The target was the DEP domain of rat Regulator of G-protein signaling 9: PETGVRMQNQRVLVTSVPHAMTGGDVLQWIIQRLWISNLEAQNLGNFIVKYGYIYPLQDPKNLVLKPDSSLYRFQT

The starting antibody Fv, with heavy (HC) and light (LC) chains each numbered sequentially: VH: EVQLVQSGAEVKKPGASVKVSCKASGYTSTFDYMHWVRQAPGQGLEWIGYIFLYDGRTTYRRKFQGRVTMTADTSTSTVYMELSSLRSEDTAVYYCAREDLLSFTGAFDYWGQGTLVTVSS VL: DVQVTQSPSSLSASVGDRVTITCRSSQSLLGTNGNNYVSWYLHKPGKAPQLLIYEASNRASGVPDRFSGSGSGTDFTLTISSLQPEDFATYYCQQDLRSPATFGQGTKVEIK

The two are predicted to dock like this:
């Protein structure tokens, strides 16, 4: 029997996930596409994650957009 | 599936304005752009600008600034493009086209059927 | 503004031919995430443009396998492996990494 931790670790260990971007890349995309400040983009990014429009693959209970190499999955 | 249905053809005199509508149906996203693109006779596709439906912000290509206004009515899922001070070179088919910000592609994946605007004296 | 130039401007081909259209950008279209922000559209007179390829190489839903995209950075290619009667149209590449969005001048594919 597997634990929930094992399921989360498997998702964290996947480095080539279709439709995934780093939090830094998502933030830069928002800034680039909307010409808004870093702060405004961070706030929008947090809203997007909080309401489930994109999904954190690492630490999925922390519903923020981290401006680093943390991975997020999106739908296309 | 998204469908974009535009208003009908218009004939205008130089100096007038035209307002073209684009109604979206089916799945739409809070973070959609509605782009406007035109094609004059014998010419390629020319981007005019967009409206971002989340907050209504607009960006217009420089040549159209001052003559174009884009608005949205979220209650009817309709976007409008108004072009003023019309000239004969504004004769074109005008298209609305959707981009989903969160597709991360920049692609215009759904297009309206086009609206012919003819400017003649 | 990012300029996008297509080659050729027009071509004549027969059903069954392999057709290649190129697109060159004045700036790299490779994003920091490794994706290329290039789309290809098919446009027939009297019809809405139709998205064929996004992110340089991904086929849009419902697009036949004979259409493929390739390239990276500044040079991109659309290939039609075996031209069909419905493929006679004008093809446009587009960049949308940088505002304003810009299209190539178009490539008209005509029946020989």
């Amino acid at each position: 029997p597997e634990t929930g931790v094992r399921m989360q670790n498997q998702r964290v260990l996947v480095t080539s996930v279709p439709h995934a971007m780093t939090g830094g890349d998502v933030l830069q995309w928002i800034i680039q596409r909307l010409w808004i400040s870093n702060l405004e983009a961070q706030n929008l990014g947090n809203f997007i994650v909080k309401y489930g429009y994109i999904y954190p693959l690492q630490d999925p209970k922390n519903l923020v957009l981290k401006p680093d190499s943390s991975l997020y999955r999106f739908q296309t | 599936e998204v469908q974009l249905v535009q208003s009908g053809a218009e004939v205008k005199k130089p100096g007038a304005s035209v307002k073209v509508s684009c109604k979206a149906s089916g799945y739409t996203s809070t973070f959609d752009y509605m782009h406007w693109v035109r094609q004059a006779p014998g010419q390629g596709l020319e981007w005019i600008g967009y409206i971002f439906l989340y907050d209504g912000r607009t960006t217009y290509r420089r040549k159209f600034q001052g003559r174009v206004t884009m608005t949205a009515d979220t209650s009817t899922s309709t976007v409008y493009m108004e072009l003023s001070s019309l000239r004969s070179e504004d004769t074109a088919v005008y298209y609305c086209a959707r981009e989903d910000l969160l597709s991360f592609t920049g692609a215009f994946d759904y297009w309206g059927q086009g609206t012919l605007v003819t400017v003649s004296s | 503004d990012v300029q996008v130039t297509q080659s050729p401007s027009s071509l004549s081909a027969s059903v069954g031919d392999r057709v290649t259209i190129t697109c060159r950008s004045s700036q790299s279209l490779l994003g920091t995430n490794g994706n290329n922000y290039v789309s290809w559209y098919l446009h027939k007179p009297g019809k809405a443009p139709q998205l064929l390829i996004y992110e340089a190489s991904n086929r849009a839903s419902g697009v036949p396998d004979r259409f493929s995209g390739s390239g990276s950075g500044t040079d991109f290619t659309l290939t039609i492996s075996s031209l069909q009667p419905e493929d006679f149209a004008t093809y446009y590449c587009q960049q949308d990494l940088r505002s304003p969005a810009t299209f190539g001048q178009g490539t008209k594919v005509e029946i020989k």

All structures and changes in binding described here came from computation, not experiment.

## Variant 1: HC T105F + LC L97K

HC Thr105 and LC Leu97, in the two CDR3 loops, only grazed target Trp29 and Gln32, respectively. With phenylalanine and lysine in their places, the variant ranked far worse than the starting template. No reliable pose emerged, so contacts could not explain why.

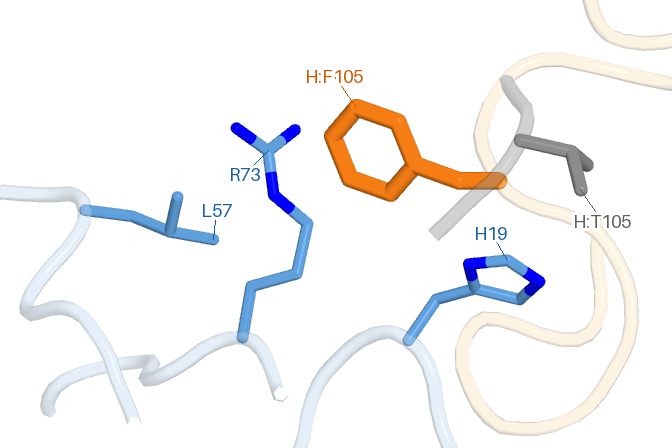
HC T105F with target His19, Leu57 and Arg73 (old side chain gray, new orange, target blue). The close-ups each come from a single predicted structure, whose polar contacts are dashed; only those that persist from model to model count as bonds in the text.

## Variant 2: HC Y54F + LC N33S

HC Tyr54 in CDR-H2 lay against target Leu44 and Phe47, and LC Asn33 in CDR-L1 against target Asp25. The calculation favored this pair, which became the template. Phenylalanine kept both partners, while serine made only glancing contact. Shedding a hydroxyl probably suited the nonpolar helix surface.

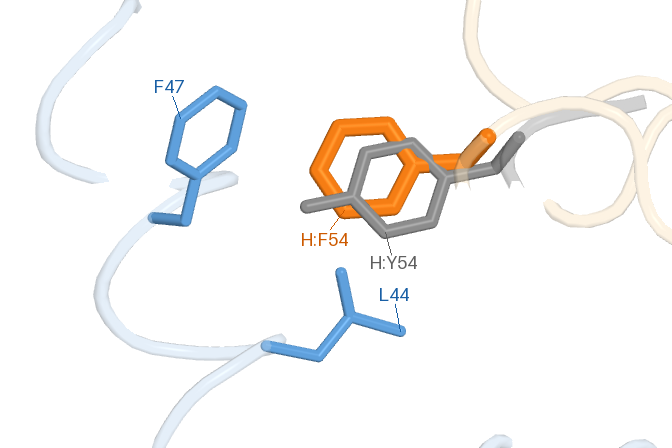
HC Y54F with target Leu44 and Phe47.

## Variant 3: HC R57Y

HC Arg57 in CDR-H2 formed a salt bridge with target Glu40. Tyrosine there was strongly disfavored. The complex could not be modelled with confidence, so lost charge pairing and a poorly fitting ring were only possible explanations.

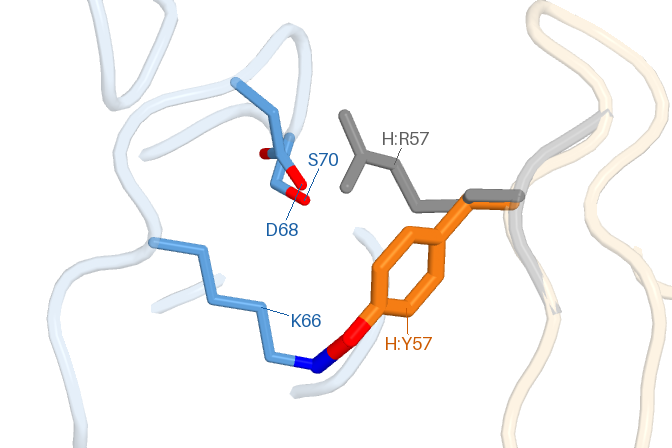
HC R57Y with target Lys66, Asp68 and Ser70.

## Variant 4: LC R98Q

LC Arg98 in CDR-L3 had no consistent partner. Glutamine ranked better and was carried forward. It brushed target Arg33, and HC Phe104 gained contact with target Ile54, but these small changes did not clearly explain the gain.

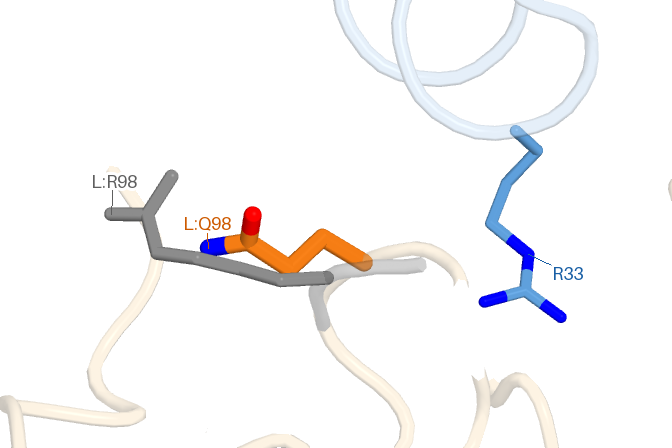
LC R98Q with target Arg33.

## Variant 5: HC F31I + LC S61Q

HC Phe31 in CDR-H1 nestled among target Leu44, Phe47, Ile48 and Tyr53, while LC Ser61 in CDR-L2 made no lasting contact. This variant ranked far worse. In a shifted pose, isoleucine reached only the last two of those residues, and glutamine found no partner. The hydrophobic patch may need a broad ring to cover it, though the edits were not separated.

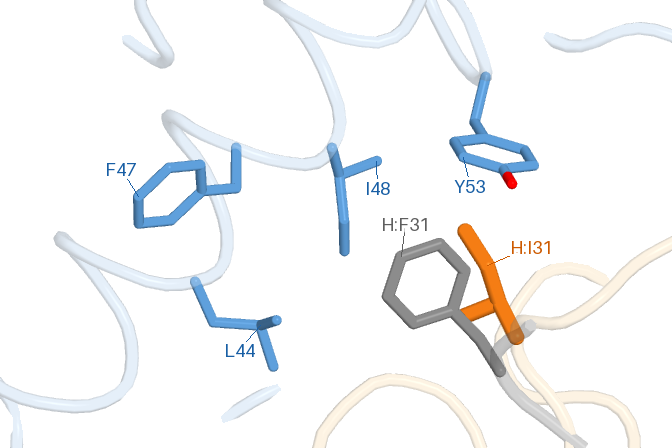
HC F31I with target Leu44, Phe47, Ile48 and Tyr53.

## Variant 6: HC Y33W + LC E55D

HC Tyr33 in CDR-H1 rested on target Arg33 and Leu34, hydrogen-bonding to the former's backbone. LC Glu55 in CDR-L2 had no regular partner. The ranking hardly moved, and the template stayed. Tryptophan kept the packing without the bond, and aspartate remained unengaged. As the pose shifted, new LC hydrogen bonds to target Gln28 and Gln32 may have offset the losses.

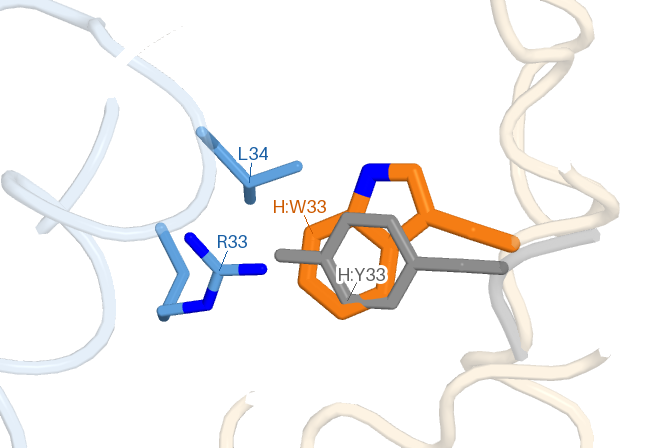
HC Y33W with target Arg33 and Leu34.

## Variant 7: HC R57I + LC S33V

In this template, HC Arg57 only skimmed target Leu34, Ile36 and Glu40, and LC Ser33 leaned on target Asp25. The calculation strongly disfavored the pair. Isoleucine lost touch with the target, while valine kept its partner and added a backbone hydrogen bond to target Arg6. The binder shifted, losing CDR-H1 contacts with target Leu44 and Tyr53, which perhaps outweighed its new bonds.

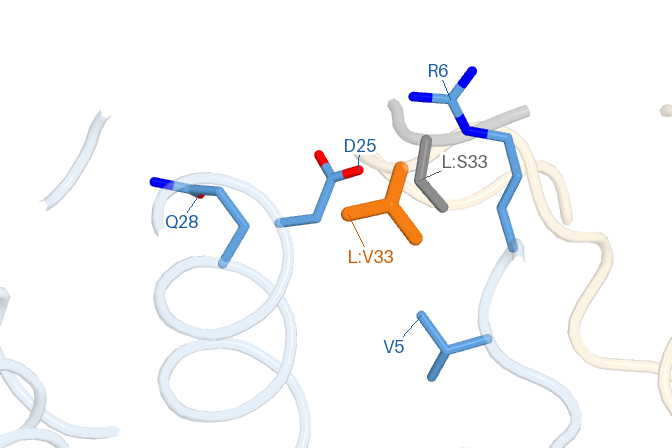
LC S33V with target Val5, Arg6, Asp25 and Gln28.

## Variant 8: HC F104R + LC Y54T

HC Phe104 in CDR-H3 sat among target Met21, Val26, Trp29, Ile54 and Phe74, whereas framework residue LC Tyr54 had no stable contact. The variant ranked about level with the template and was not kept. Arginine retained only target Trp29 and Phe74, and threonine added no contact. Leaving a hydrophobic cluster is usually costly, so contacts gained elsewhere in the altered pose may have compensated.

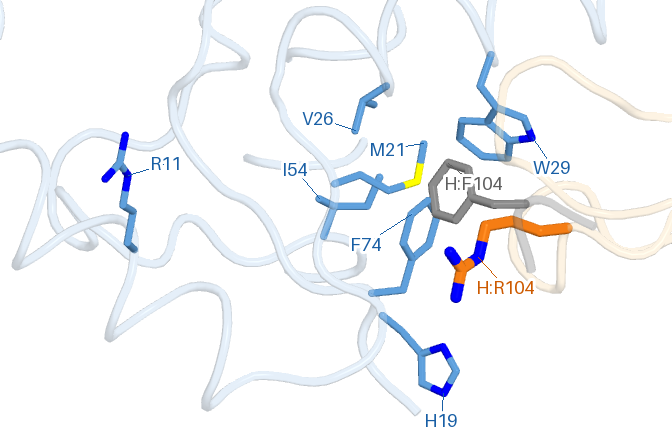
HC F104R with target Arg11, His19, Met21, Val26, Trp29, Ile54 and Phe74.

## Variant 9: HC F54Y

This edit returned the hydroxyl to HC Phe54, which touched target Leu44 and Phe47. It was slightly disfavored. Tyrosine kept both partners, but the pose moved and brought HC Asp55 near the like-charged target Glu40. Made alone, this reversal suggested a modest preference for the less polar ring.

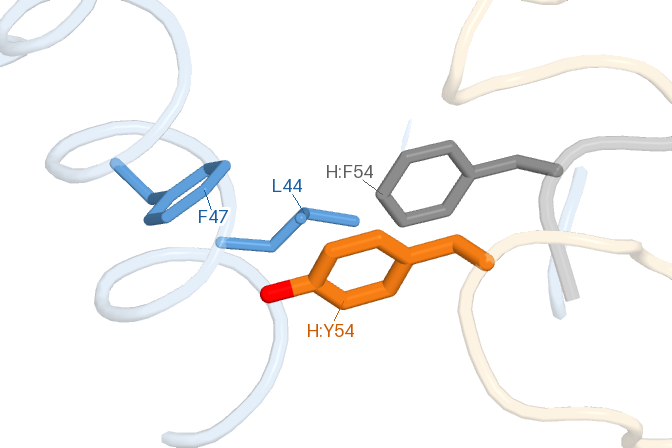
HC F54Y with target Leu44 and Phe47.

## Variant 10: HC Y33L + LC S99A

HC Tyr33 still contacted target Arg33 and Leu34, with its hydrogen bond intact, and LC Ser99 in CDR-L3 grazed target Trp35. The two smaller residues ranked better and entered the template. Leucine made only light contact, and alanine none that persisted. However, HC Tyr50, Phe52 and Arg57 gained packing on target Leu34, Leu44 and Ile36, respectively, so reduced bulk may have let CDR-H2 settle closer.

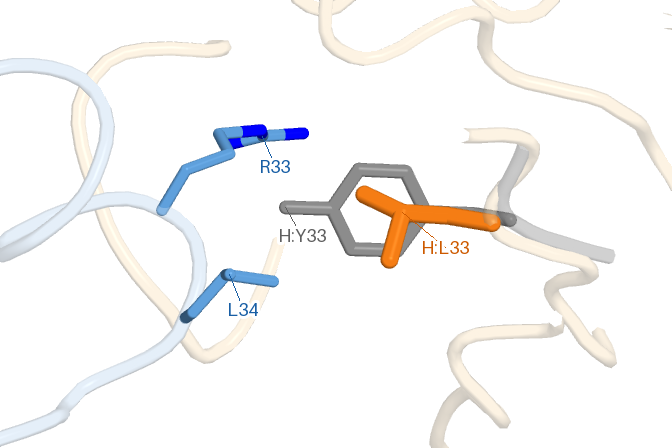
HC Y33L with target Arg33 and Leu34.

## Variant 11: LC G31R + N35K + P100L

LC Gly31 and Asn35 in CDR-L1 and LC Pro100 in CDR-L3 all lacked consistent partners. The calculation slightly favored the trio, making it the template. Arginine hydrogen-bonded to target Gln32, leucine met target Trp35, and lysine stayed free. LC Asp96 also gained a salt bridge to target Arg33, and the LC Gln98 backbone bonded to target Trp35. A better-seated CDR-L3 plausibly helped, although contacts with target Asp25 were lost.

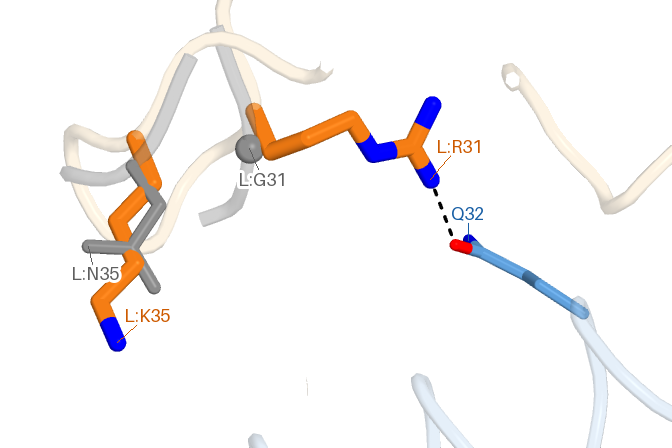
LC G31R + N35K with target Gln32.

## Variant 12: HC R57I

HC Arg57 now lay along target Leu34 and Ile36 and paired with target Glu40. Isoleucine alone ranked slightly worse. It held none of these contacts, presumably because a short, neutral side chain offered neither the reach nor the charge.

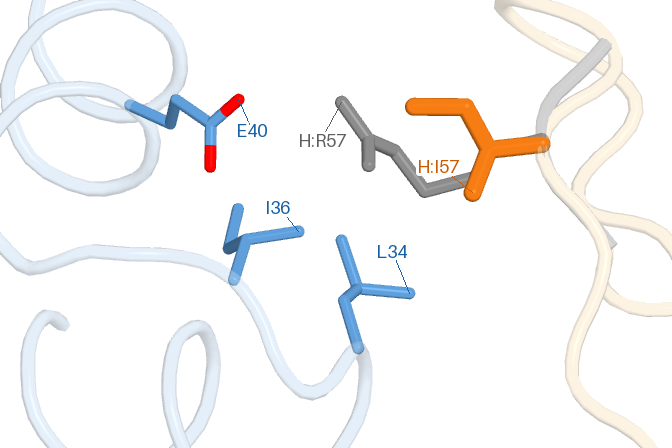
HC R57I with target Leu34, Ile36 and Glu40.

## Variant 13: HC R57M + LC A99Y

HC Arg57 had the same three partners, and LC Ala99 touched target Arg33. Neither favored nor disfavored, the pair was set aside. Methionine merely brushed target Ile36, but tyrosine lay against target Arg33 and Trp35 and made a backbone-to-backbone hydrogen bond with target Gln32. Gains at one site may have balanced losses at the other.

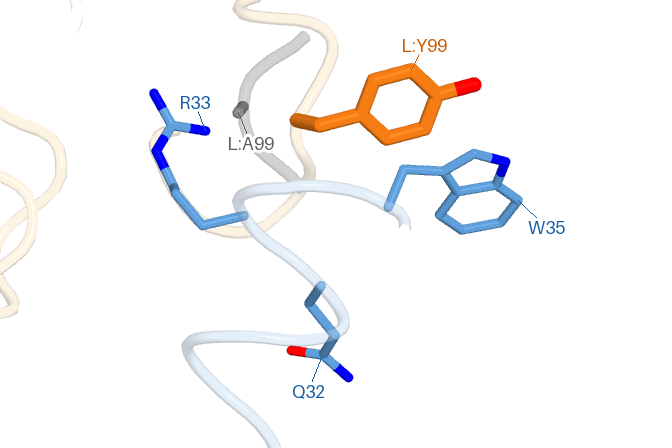
LC A99Y with target Gln32, Arg33 and Trp35.

## Variant 14: HC F104Y + HC T105V + LC R31Y

HC Phe104 occupied its hydrophobic cluster, HC Thr105 skimmed target Trp29, and LC Arg31 bonded to target Gln32. Together the edits ranked far worse. HC Tyr104 lost target Ile54, valine changed little, and LC Tyr31 lacked the hydrogen bond. HC Leu101 also lost its packing on target Trp29. These losses may have added up, but no single edit could be blamed.

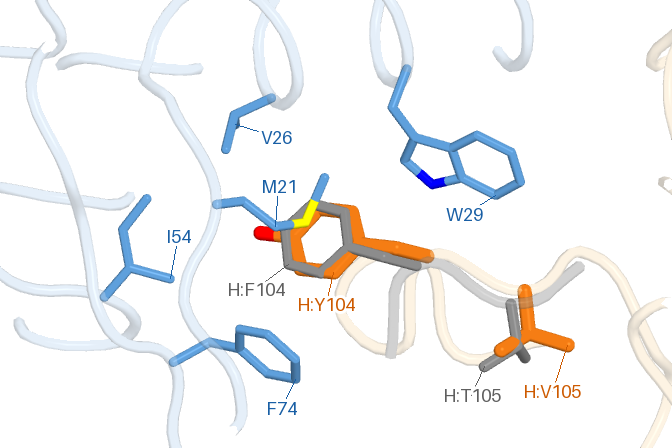
HC F104Y + T105V with target Met21, Val26, Trp29, Ile54 and Phe74.

## Variant 15: HC T59Y + LC L100M

Target Trp35 was touched lightly by HC Thr59 in CDR-H2 and more fully by LC Leu100. The result was essentially a tie, leaving the template unchanged. Tyrosine took up packing on that tryptophan as methionine gave it up, apparently an even trade.

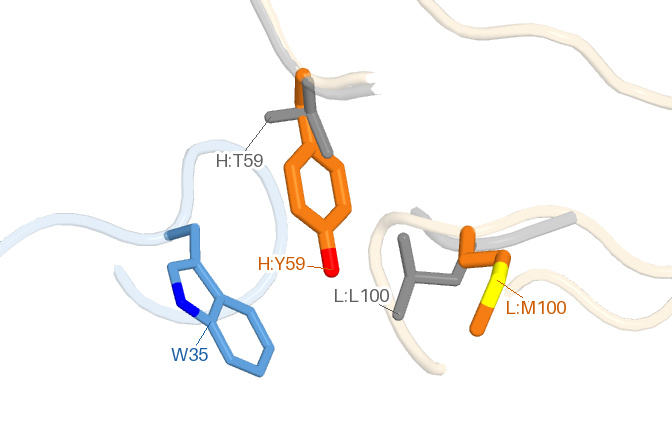
HC T59Y + LC L100M with target Trp35.

## Variant 16: HC F31E + Y50Q

HC Phe31 covered target Phe47, Ile48 and Tyr53, while HC Tyr50 in CDR-H2 hydrogen-bonded to the backbone of target Arg33. The calculation disfavored this combination. Glutamine preserved the bond, but glutamate kept only target Tyr53. As in variant 5, uncovering the hydrophobic patch was a likely, though unisolated, cause.

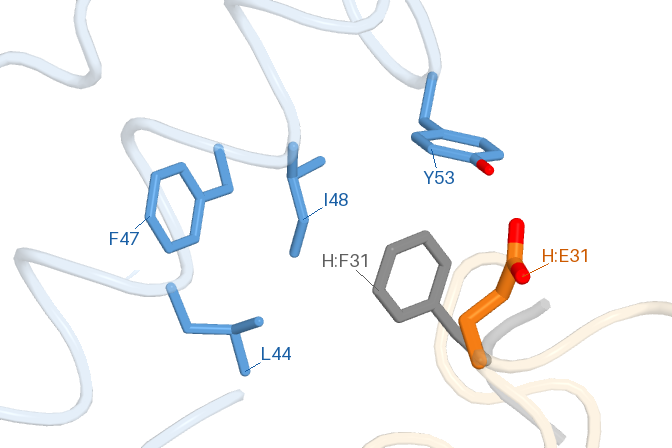
HC F31E with target Leu44, Phe47, Ile48 and Tyr53.

## Variant 17: LC L100P

LC Leu100, which rested on target Trp35, reverted to proline. This ranked slightly worse. The contact disappeared, along with the LC Asp96 salt bridge and the LC Gln98 backbone bond, suggesting that leucine helped hold CDR-L3 against the target.

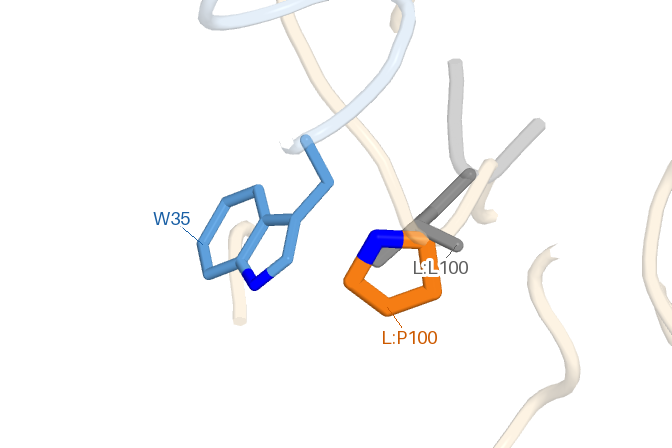
LC L100P with target Trp35.

## Variant 18: LC Q98R

LC Gln98 lay against target Trp35 and bonded to it through the binder's backbone. Restoring arginine made no appreciable difference, so glutamine stayed. Arginine kept both interactions, and the earlier advantage of glutamine may have depended on the surrounding residues.

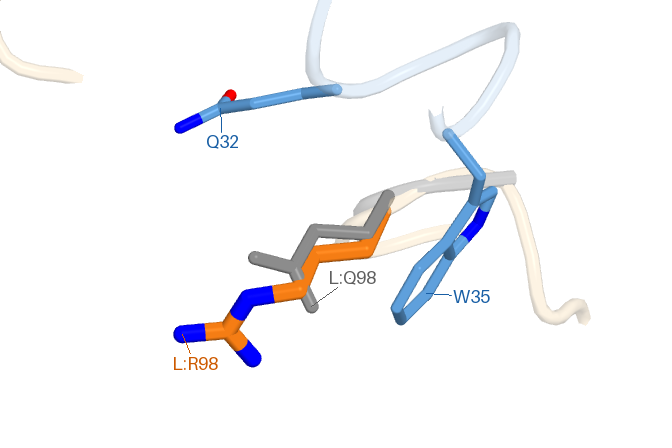
LC Q98R with target Gln32 and Trp35.

## The resulting design

Variant 11 was the best overall and ranked far better than the start, with a confidently predicted interface. It carried HC Y33L + Y54F and LC G31R + N33S + N35K + R98Q + S99A + P100L.

Its sequence: VH: EVQLVQSGAEVKKPGASVKVSCKASGYTSTFDLMHWVRQAPGQGLEWIGYIFLFDGRTTYRRKFQGRVTMTADTSTSTVYMELSSLRSEDTAVYYCAREDLLSFTGAFDYWGQGTLVTVSS VL: DVQVTQSPSSLSASVGDRVTITCRSSQSLLRTSGKNYVSWYLHKPGKAPQLLIYEASNRASGVPDRFSGSGSGTDFTLTISSLQPEDFATYYCQQDLQALATFGQGTKVEIK

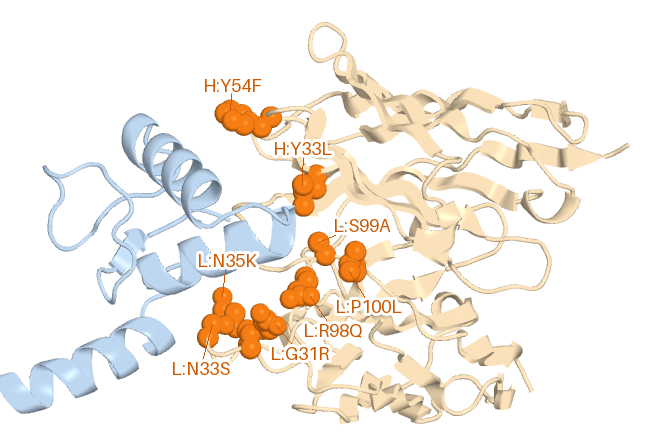
The final complex, with the target pale blue, the binder pale orange and changed side chains as orange spheres.

## What this target wants

The predictions favored nonpolar rings against the target helix bearing Leu44, Phe47 and Ile48: phenylalanine at HC 54 and probably at HC 31. They also favored arginine at HC 57, reaching target Glu40, and leucine at LC 100, beside target Trp35. Leucine at HC 33 and arginine at LC 31 were favored only as parts of combined edits.

In the final model, acidic HC Glu99 and LC Asp96 paired with target Arg33, HC Leu101 and LC Tyr37 lay against target Trp29, and HC Phe52 and Leu102 extended the hydrophobic contact. None of these was varied. HC Phe104 filled the cluster around target Trp29, although one paired variant tolerated arginine there.

The calculations argued against tyrosine or isoleucine at HC 57, mildly against proline at LC 100, and against the combinations that removed the HC 31 ring or replaced HC Thr105.